Researcher: The target is a putative carbohydrate-binding protein with CBM5 and CBM33 domain, from Actinomadura.

Target sequence, possibly a single domain: MTAGQSFAISWQFTAAHATTSFRYFLTKDGWDATRPLTRDALELTPFLQQNYNGRPPSGQTTHTGTLPQRHGRHLMLAVWDIADTGNAFYQCSDLDFG

Starting nanobody, numbered sequentially along the chain: DVQLQASGGGSVQAGGSLRLSCVASQNLLDLENMGWYRQVPGSQRERVALITNLMTIIAGSVEGRFTISRDNAKNSIYLQMNNLKPEDSAVYYCRAKKRGFYWGQGTQVTVSS

Computed backbone of the complex, before any changes:
Amino acid sequence: MTAGQSFAISWQFTAAHATTSFRYFLTKDGWDATRPLTRDALELTPFLQQNYNGRPPSGQTTHTGTLPQRHGRHLMLAVWDIADTGNAFYQCSDLDFG
Amino acid sequence: DVQLQASGGGSVQAGGSLRLSCVASQNLLDLENMGWYRQVPGSQRERVALITNLMTIIAGSVEGRFTISRDNAKNSIYLQMNNLKPEDSAVYYCRAKKRGFYWGQGTQVTVSS
């Protein structure tokens, strides 16, 4: 499958929190997929960011976008930044780009 | 060592619906993720949907028509396919990730116009 694929990501919240943002990051093209993820392997500019400015998201929250071009196996890191605690939730997803 | 049993394929007219099921041999909470892929002859497998503990990812080509879900008590994931189109015809594969990748057998979906 070629790069530039559109996608929709939906979150399943048990509780909605006051939210700063959702940010989505991919590993760099050429990263070493055989080793654990390190900060140097991530492209630190998110390919999608959804700002909430302290608002809680709705119970069904969907974000859409287009995945950057990549080849082979990559990791997507989704970061849900919580406004009132300063904490974040993280979800790592393994994606095949072909 | 993850065994996957996919079912629910078949033939349907355009506009119709099907629901695919995939049962895993292990607790879904022990897996990193699961998902559905599809393949037509002569093409690479394409990612249709992915589900983790917190979120789902749906390919844009089927967004609004397909929904992925999971039932942890039944160690199962599902793909609800609505408003099916002839271009959705493919062999659909369930996949699980636990260090390595594990694939189920394919289930054929055929959508006639």

Modeller: Every structure and outcome here comes from computational prediction, with no assay behind it.

Researcher: How would you describe the impact on binding of swapping the binder's leucine 54 to phenylalanine, in CDR2?

Modeller: Negligible, the prediction says. The ring loses leucine's contact with the target's Trp11, but the backbone hydrogen bond to its Gln12 survives. The starting design remains the template for further swaps.

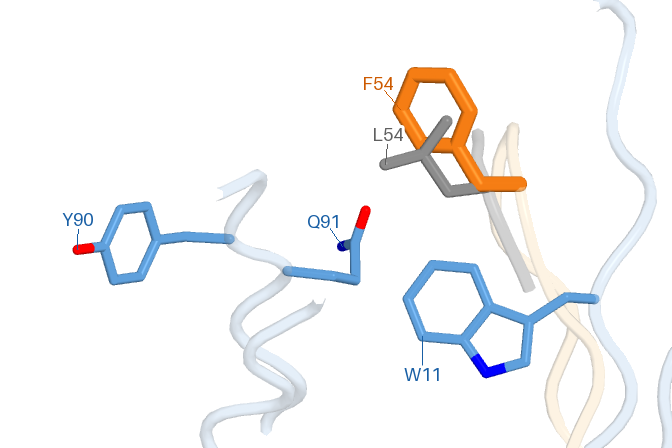
Leucine 54 to phenylalanine, with the old side chain gray, the new one orange, and the target's Trp11, Tyr90 and Gln91 blue. In every panel, a dashed line is a polar contact in that particular model; the discussion ignores those that don't recur across predictions.

Researcher: Can threonine 56 to valine, also in CDR2, be regarded as beneficial?

Modeller: No, it is predicted to be inconsequential, so the template stays. Both residues bond backbone to backbone with the target's Ser10, which suggests that threonine's hydroxyl adds little.

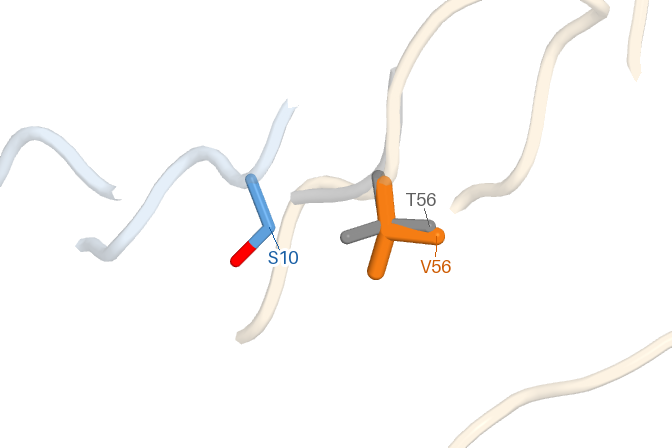
Threonine 56 to valine, beside the target's Ser10.

Researcher: Does leucine 50 to isoleucine, in CDR2, give better affinity than the template has?

Modeller: No, about equal predicted affinity, and it is not kept. Leucine only grazes the target's Ser93, Asp94 and Leu95, and its isomer just brushes the last two.

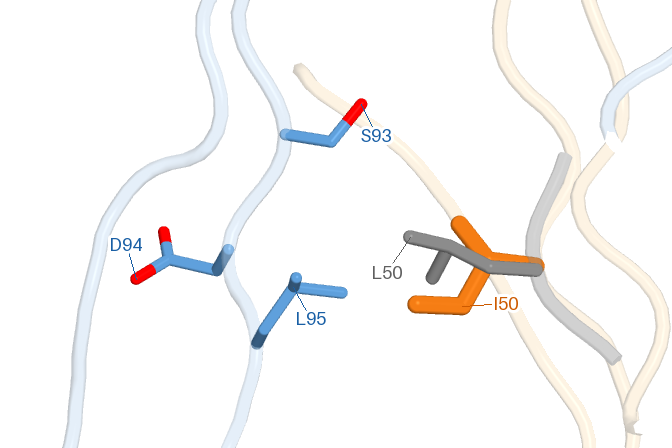
Leucine 50 to isoleucine, near the target's Ser93, Asp94 and Leu95.

Researcher: Would the threonine 56 to arginine variant bind better or worse than the template?

Modeller: Better, in the prediction, and it becomes the template. Arginine keeps the backbone bond to the target's Ser10 and also lies against Gln12, probably thanks to its longer reach. The binder's Leu54 gains a hydrogen bond from its backbone to the target's Gln91 as well.

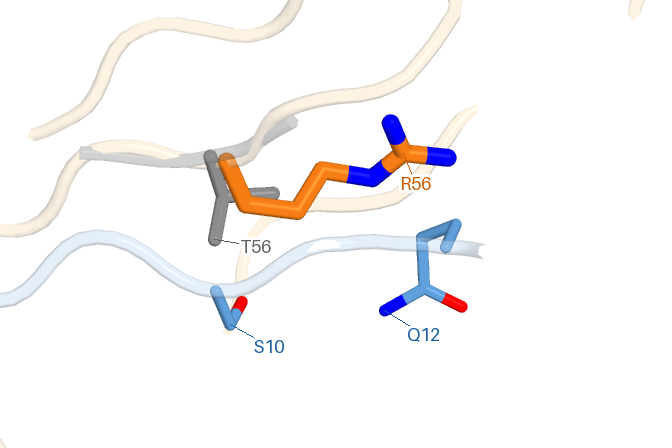
Threonine 56 to arginine, with the target's Ser10 and Gln12.

Researcher: Is leucine 54 to arginine expected to increase affinity?

Modeller: No change is expected, and Leu54 stays. Arginine rests against the target's Trp11 and Gln91 with the same backbone bonds, so its hydrocarbon stem may stand in for leucine. The binder's Thr52 also settles against Gln91, to no evident benefit.

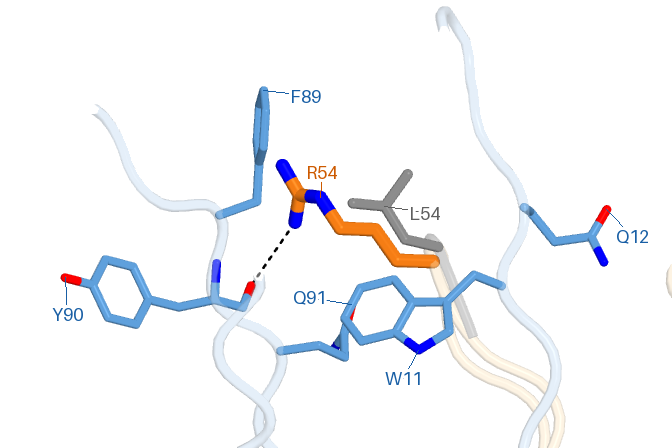
Leucine 54 to arginine, among the target's Trp11, Gln12, Phe89, Tyr90 and Gln91.

Researcher: What is the impact of leucine 54 to methionine, isoleucine 57 to methionine and arginine 99 to glycine together?

Modeller: Positive, by prediction, and all three enter the template. In CDR2, Met54 keeps leucine's contacts and extends to the target's Trp80 and Phe89. Where Ile57 met only the target's Ile9, Met57 also reaches Phe7, Leu67 and Leu95. The binder's Met55 shifts from the target's Ala78 to Met76, while position 99, in CDR3, has no stable contact before or after. Flexible, nonpolar methionines plausibly fit these hydrophobic surfaces well, though no single swap can be credited.

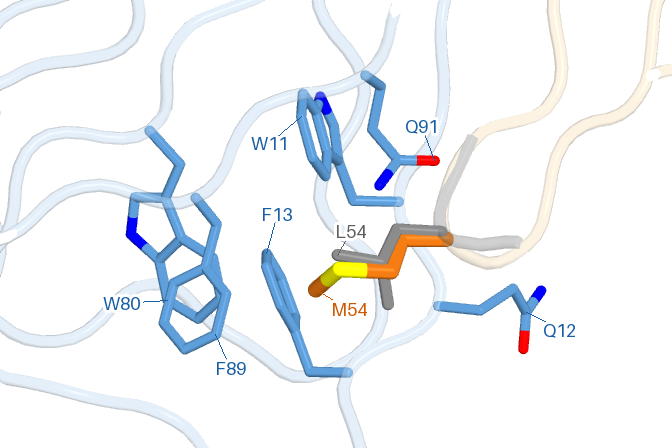
Leucine 54 to methionine, among the target's Trp11, Gln12, Phe13, Trp80, Phe89 and Gln91.

Researcher: Is it beneficial to combine leucine 50 to proline, asparagine 53 to methionine and phenylalanine 101 to asparagine?

Modeller: No, the set is predicted to be detrimental and is dropped. In CDR3, Phe101 lay against the target's Arg73 and Asp94, whereas asparagine has no lasting contact. Pro50 now meets the target's Leu95, and position 53, in CDR2, still only skims Gln91. The binder's Met54 loses Phe89, although its framework gains bonds to the target's Gln5 and Asp96. The missing ring is one possible cause.

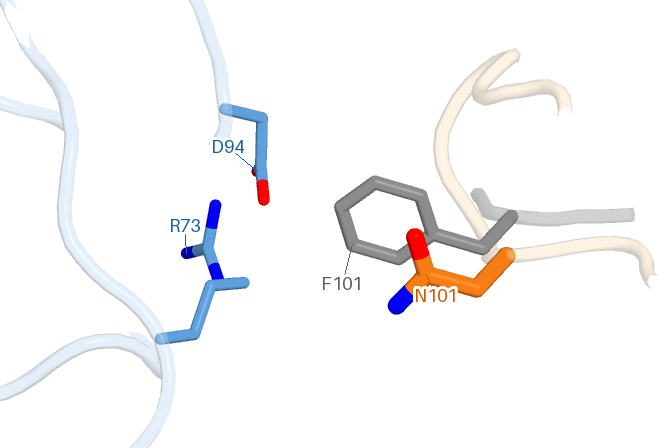
Phenylalanine 101 to asparagine, near the target's Arg73 and Asp94.

Researcher: Does leucine 50 to tyrosine with phenylalanine 101 to leucine give better affinity?

Modeller: No, far poorer predicted affinity, so neither is kept. Tyr50 contacts the target's Ser93 and bonds to the Asp94 backbone, but Leu101 fails to hold Arg73 and Asp94. The binder's Met54 also loses the target's Gln91, and its Arg47 loses a bond to Gln5. Tyrosine's bulk might be displacing the binder, though the swaps cannot be separated.

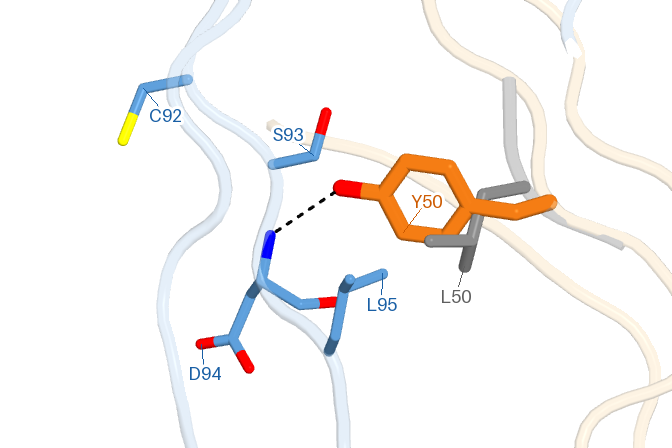
Leucine 50 to tyrosine, beside the target's Cys92, Ser93, Asp94 and Leu95.

Researcher: Would asparagine 53 to glutamine, methionine 54 to lysine and phenylalanine 101 to arginine bind better or worse?

Modeller: Worse, as modelled, and the template stands. Lys54 keeps only the backbone bond to the target's Gln12, giving up the aromatic cluster and Gln91. Gln53 makes no stable contact, and Arg56 slips off Gln12. Arg101 forms a salt bridge with the target's Asp96 but sits against the like-charged Arg73. Lost packing and repulsion could both contribute.

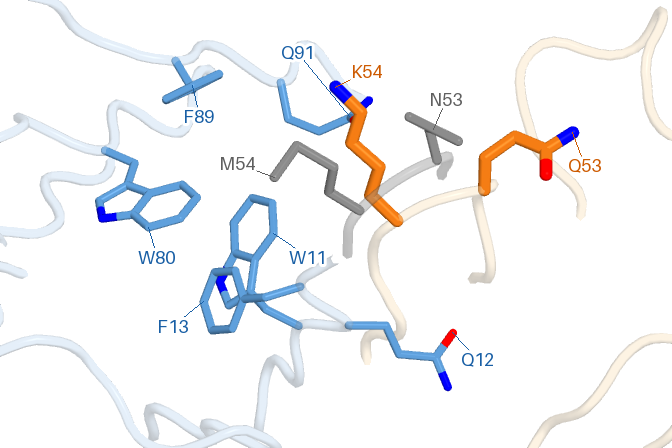
Methionine 54 to lysine and asparagine 53 to glutamine, with the target's Trp11, Gln12, Phe13, Trp80, Phe89 and Gln91.

Researcher: Are asparagine 33 to tyrosine, arginine 56 to glutamate and arginine 95 to glutamine expected to increase affinity?

Modeller: No, a large decrease is expected, and they are discarded. In CDR1, Tyr33 turns a glancing touch into contact with the target's Ser93 and Asp94, including a bond to the Asp94 backbone. Glu56 hydrogen-bonds to the target's Gln12. However, CDR3's Arg95 had its own bond to the Asp94 backbone, which glutamine loses. Met54 also leaves the target's Gln91, and Met55 leaves Met76. The new bonds apparently do not compensate.

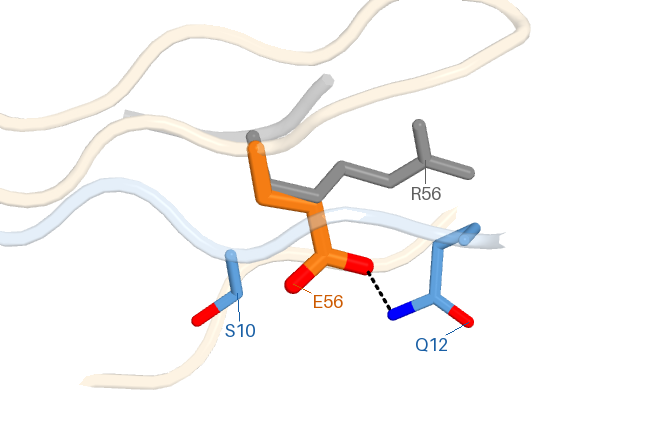
Arginine 56 to glutamate, with the target's Ser10 and Gln12.

Researcher: How would you describe the impact of asparagine 33 to aspartate, asparagine 53 to glutamine and lysine 97 to leucine?

Modeller: Negative, in the prediction, so none is adopted. CDR3's Lys97 formed a salt bridge with the target's Asp94, despite lying near Arg73, and leucine merely touches Asp94. Asp33 bonds to that residue's backbone, Gln53 only brushes Gln91, and Met54 loses Phe89. Removing a positive charge and adding a negative one beside an aspartate is plausibly unfavorable.

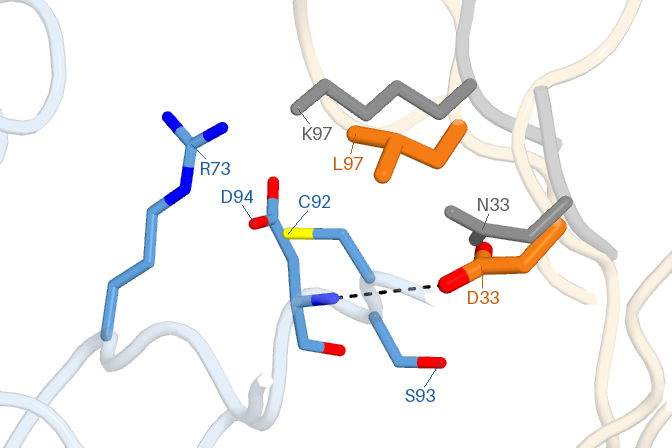
Lysine 97 to leucine and asparagine 33 to aspartate, near the target's Arg73, Cys92, Ser93 and Asp94.

Researcher: Can arginine 56 to histidine be regarded as beneficial?

Modeller: No, it is computed to be detrimental, and Arg56 stays. Histidine keeps the backbone bond to the target's Ser10, leans on that residue and hydrogen-bonds to Gln12. Arginine's packing against Gln12 goes, as does Met55's against the target's Met76. A long, flexible side chain may suit this spot better than a ring.

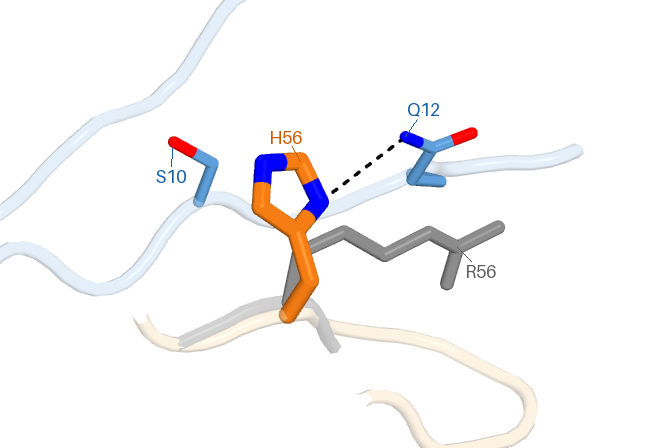
Arginine 56 to histidine, with the target's Ser10 and Gln12.

Researcher: Does phenylalanine 101 to glycine give better affinity?

Modeller: No, poorer predicted affinity, so Phe101 stays. Contact with the target's Arg73 and Asp94 disappears, and Met54 loses Phe89 and its bond to Gln91. The binder's Tyr37 gains the target's Asp96 and its Arg95 forms a salt bridge with Asp94, without making up the loss. This lone swap suggests that the ring matters.

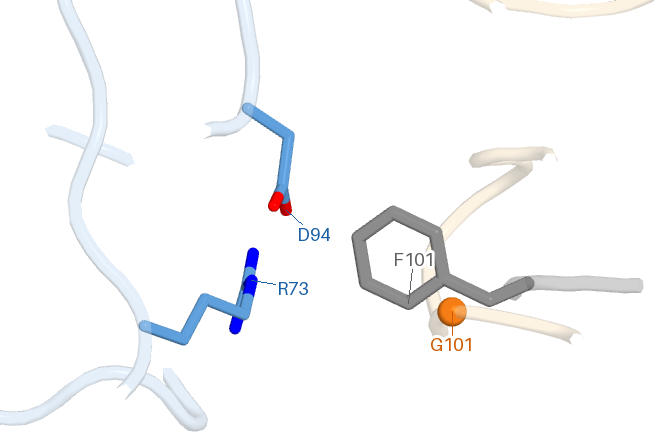
Phenylalanine 101 to glycine, near the target's Arg73 and Asp94.

Researcher: Would asparagine 33 to leucine with arginine 56 to phenylalanine bind better or worse?

Modeller: Worse, the model predicts, and the template is unchanged. Leu33 rests against the target's Asp94, and Phe56 against Ser10 and Gln12, but Met54 loses Trp80 and Gln91. Touching Gln12 is evidently no guarantee, and nonpolar side chains may suit these polar neighbors poorly.

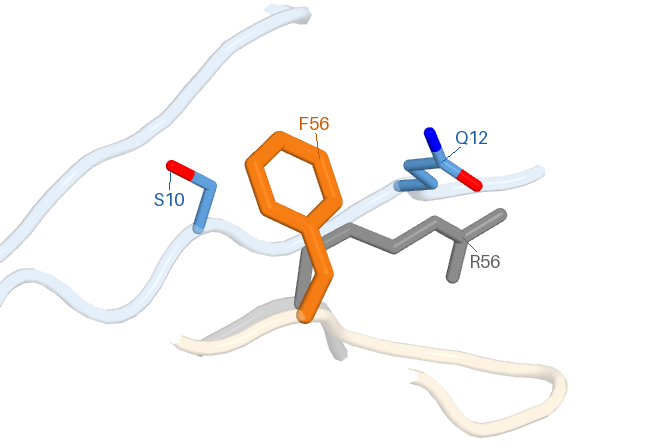
Arginine 56 to phenylalanine, with the target's Ser10 and Gln12.

Researcher: Is asparagine 53 to serine with isoleucine 58 to leucine expected to increase affinity?

Modeller: Yes, an increase is expected, and both join the template. Ser53 hydrogen-bonds to the target's Gln91, which asparagine only grazed, while Leu58, in CDR2, keeps the backbone bond to Ala8. The binder's Asn33 now sits against the target's Ser93 and bonds to the Asp94 backbone. A short polar side chain may allow a closer fit, though neither swap is tested alone.

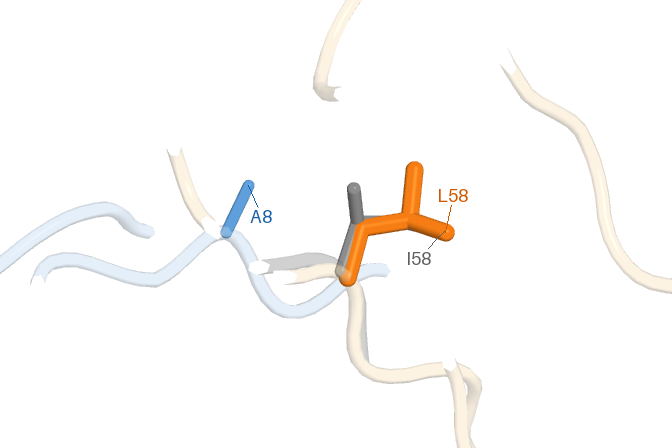
Isoleucine 58 to leucine, beside the target's Ala8.

Researcher: What is the impact of leucine 29 to aspartate, arginine 56 to threonine and lysine 97 to threonine?

Modeller: Strongly negative, by prediction, and they are set aside. Position 29, in CDR1, has no stable contact either way. Thr56 loses the target's Gln12, and Thr97 touches Asp94 without a salt bridge. The binder's Asn33 lets go of Ser93 and Asp94, its Thr52 loses a bond to Gln91, and its Glu32 ends up near the like-charged Asp94.

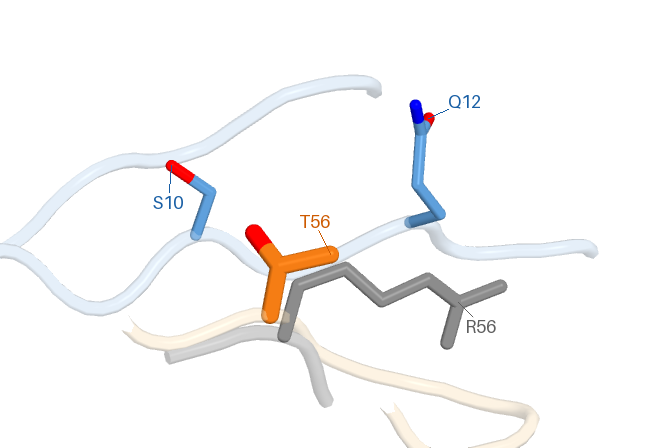
Arginine 56 to threonine, with the target's Ser10 and Gln12.

Researcher: Is it beneficial to combine arginine 56 to threonine, lysine 97 to threonine and glycine 100 to arginine?

Modeller: No, it is predicted to be very detrimental, so the template holds. Arg100, in CDR3, finds no lasting partner, just like glycine. The Gln12 packing, the salt bridge and Asn33's contacts vanish again, and Glu32 again nears the target's Asp94. That repetition implicates the shared threonine swaps, without apportioning the loss.

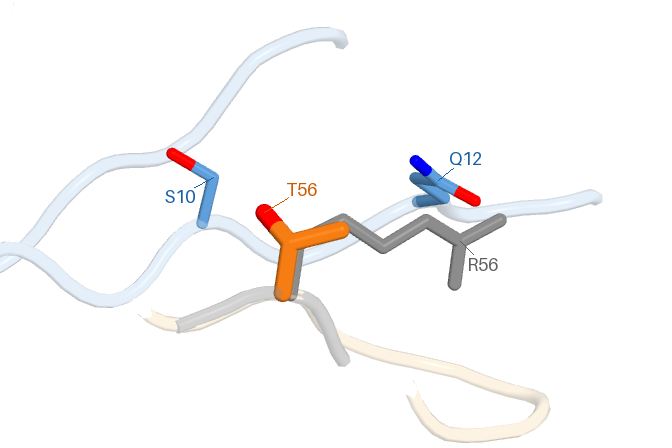
Arginine 56 to threonine, beside the target's Ser10 and Gln12.

Researcher: Does asparagine 33 to proline give better affinity?

Modeller: No, far poorer predicted affinity, and Asn33 stays. Proline cannot donate a hydrogen bond and only brushes the target's Asp94, losing both its backbone and Ser93. The binder's Ser53 and Met54 also lose their bonds to the target's Gln91, so the rigid ring may disturb the fit beyond CDR1.

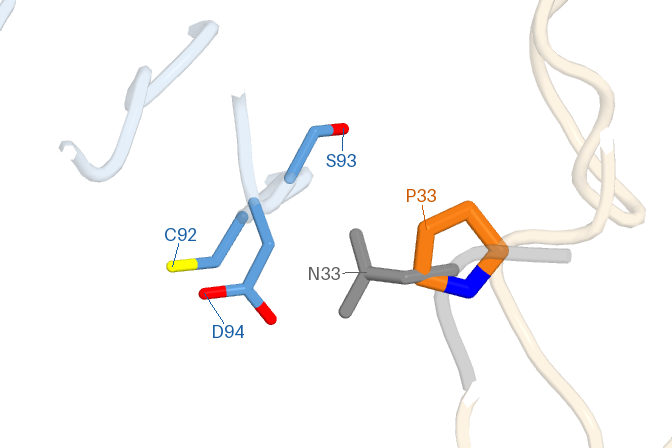
Asparagine 33 to proline, near the target's Cys92, Ser93 and Asp94.

Researcher: Which design is best overall?

Modeller: The template carrying Ser53, Met54, Arg56, Met57, Leu58 and Gly99. It is predicted to bind far better than the start, with a confidently modelled interface.

Its sequence: DVQLQASGGGSVQAGGSLRLSCVASQNLLDLENMGWYRQVPGSQRERVALITSMMRMLAGSVEGRFTISRDNAKNSIYLQMNNLKPEDSAVYYCRAKKGGFYWGQGTQVTVSS

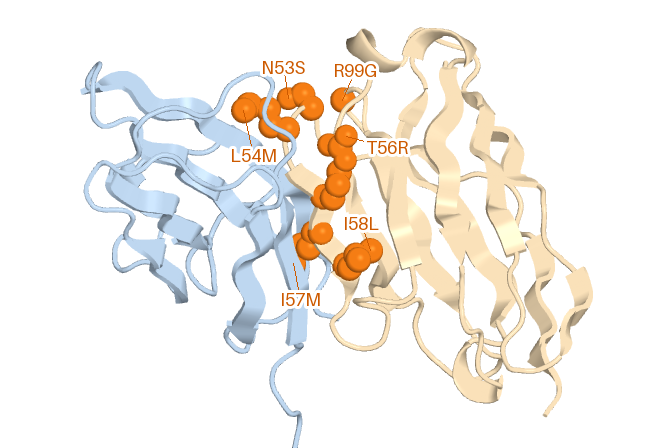
The whole final complex, with the target pale blue, the binder pale orange and the changed side chains as orange spheres.

Researcher: What does this target want from a binder?

Modeller: The predictions favor backbone pairing of binder positions 54, 56, 58 and 60 with the target's Gln12, Ser10, Ala8 and Ser6. Along that stretch, they favor flexible nonpolar side chains: Met54 against the target's Trp11, Trp80 and Phe89, Met55 against Ile9, Trp11 and Met76, and Met57 against Phe7, Ile9, Leu67 and Leu95. Arginine does best among the residues tried at 56, and small hydroxyl side chains at 52 and 53 bond to the target's Gln91.

Around the target's Asp94, they favor hydrogen-bond donors at binder positions 33 and 95, a positive charge at 97, and phenylalanine at 101, which also covers Arg73. The framework's Arg47 holds the target's Gln5, Leu95 and Asp96.

They argue against proline at 33, histidine at 56 and stripping the ring from 101. Less certainly, since those swaps come in groups, they disfavor tyrosine at 50, lysine at 54 and losing the charge at 95 or 97.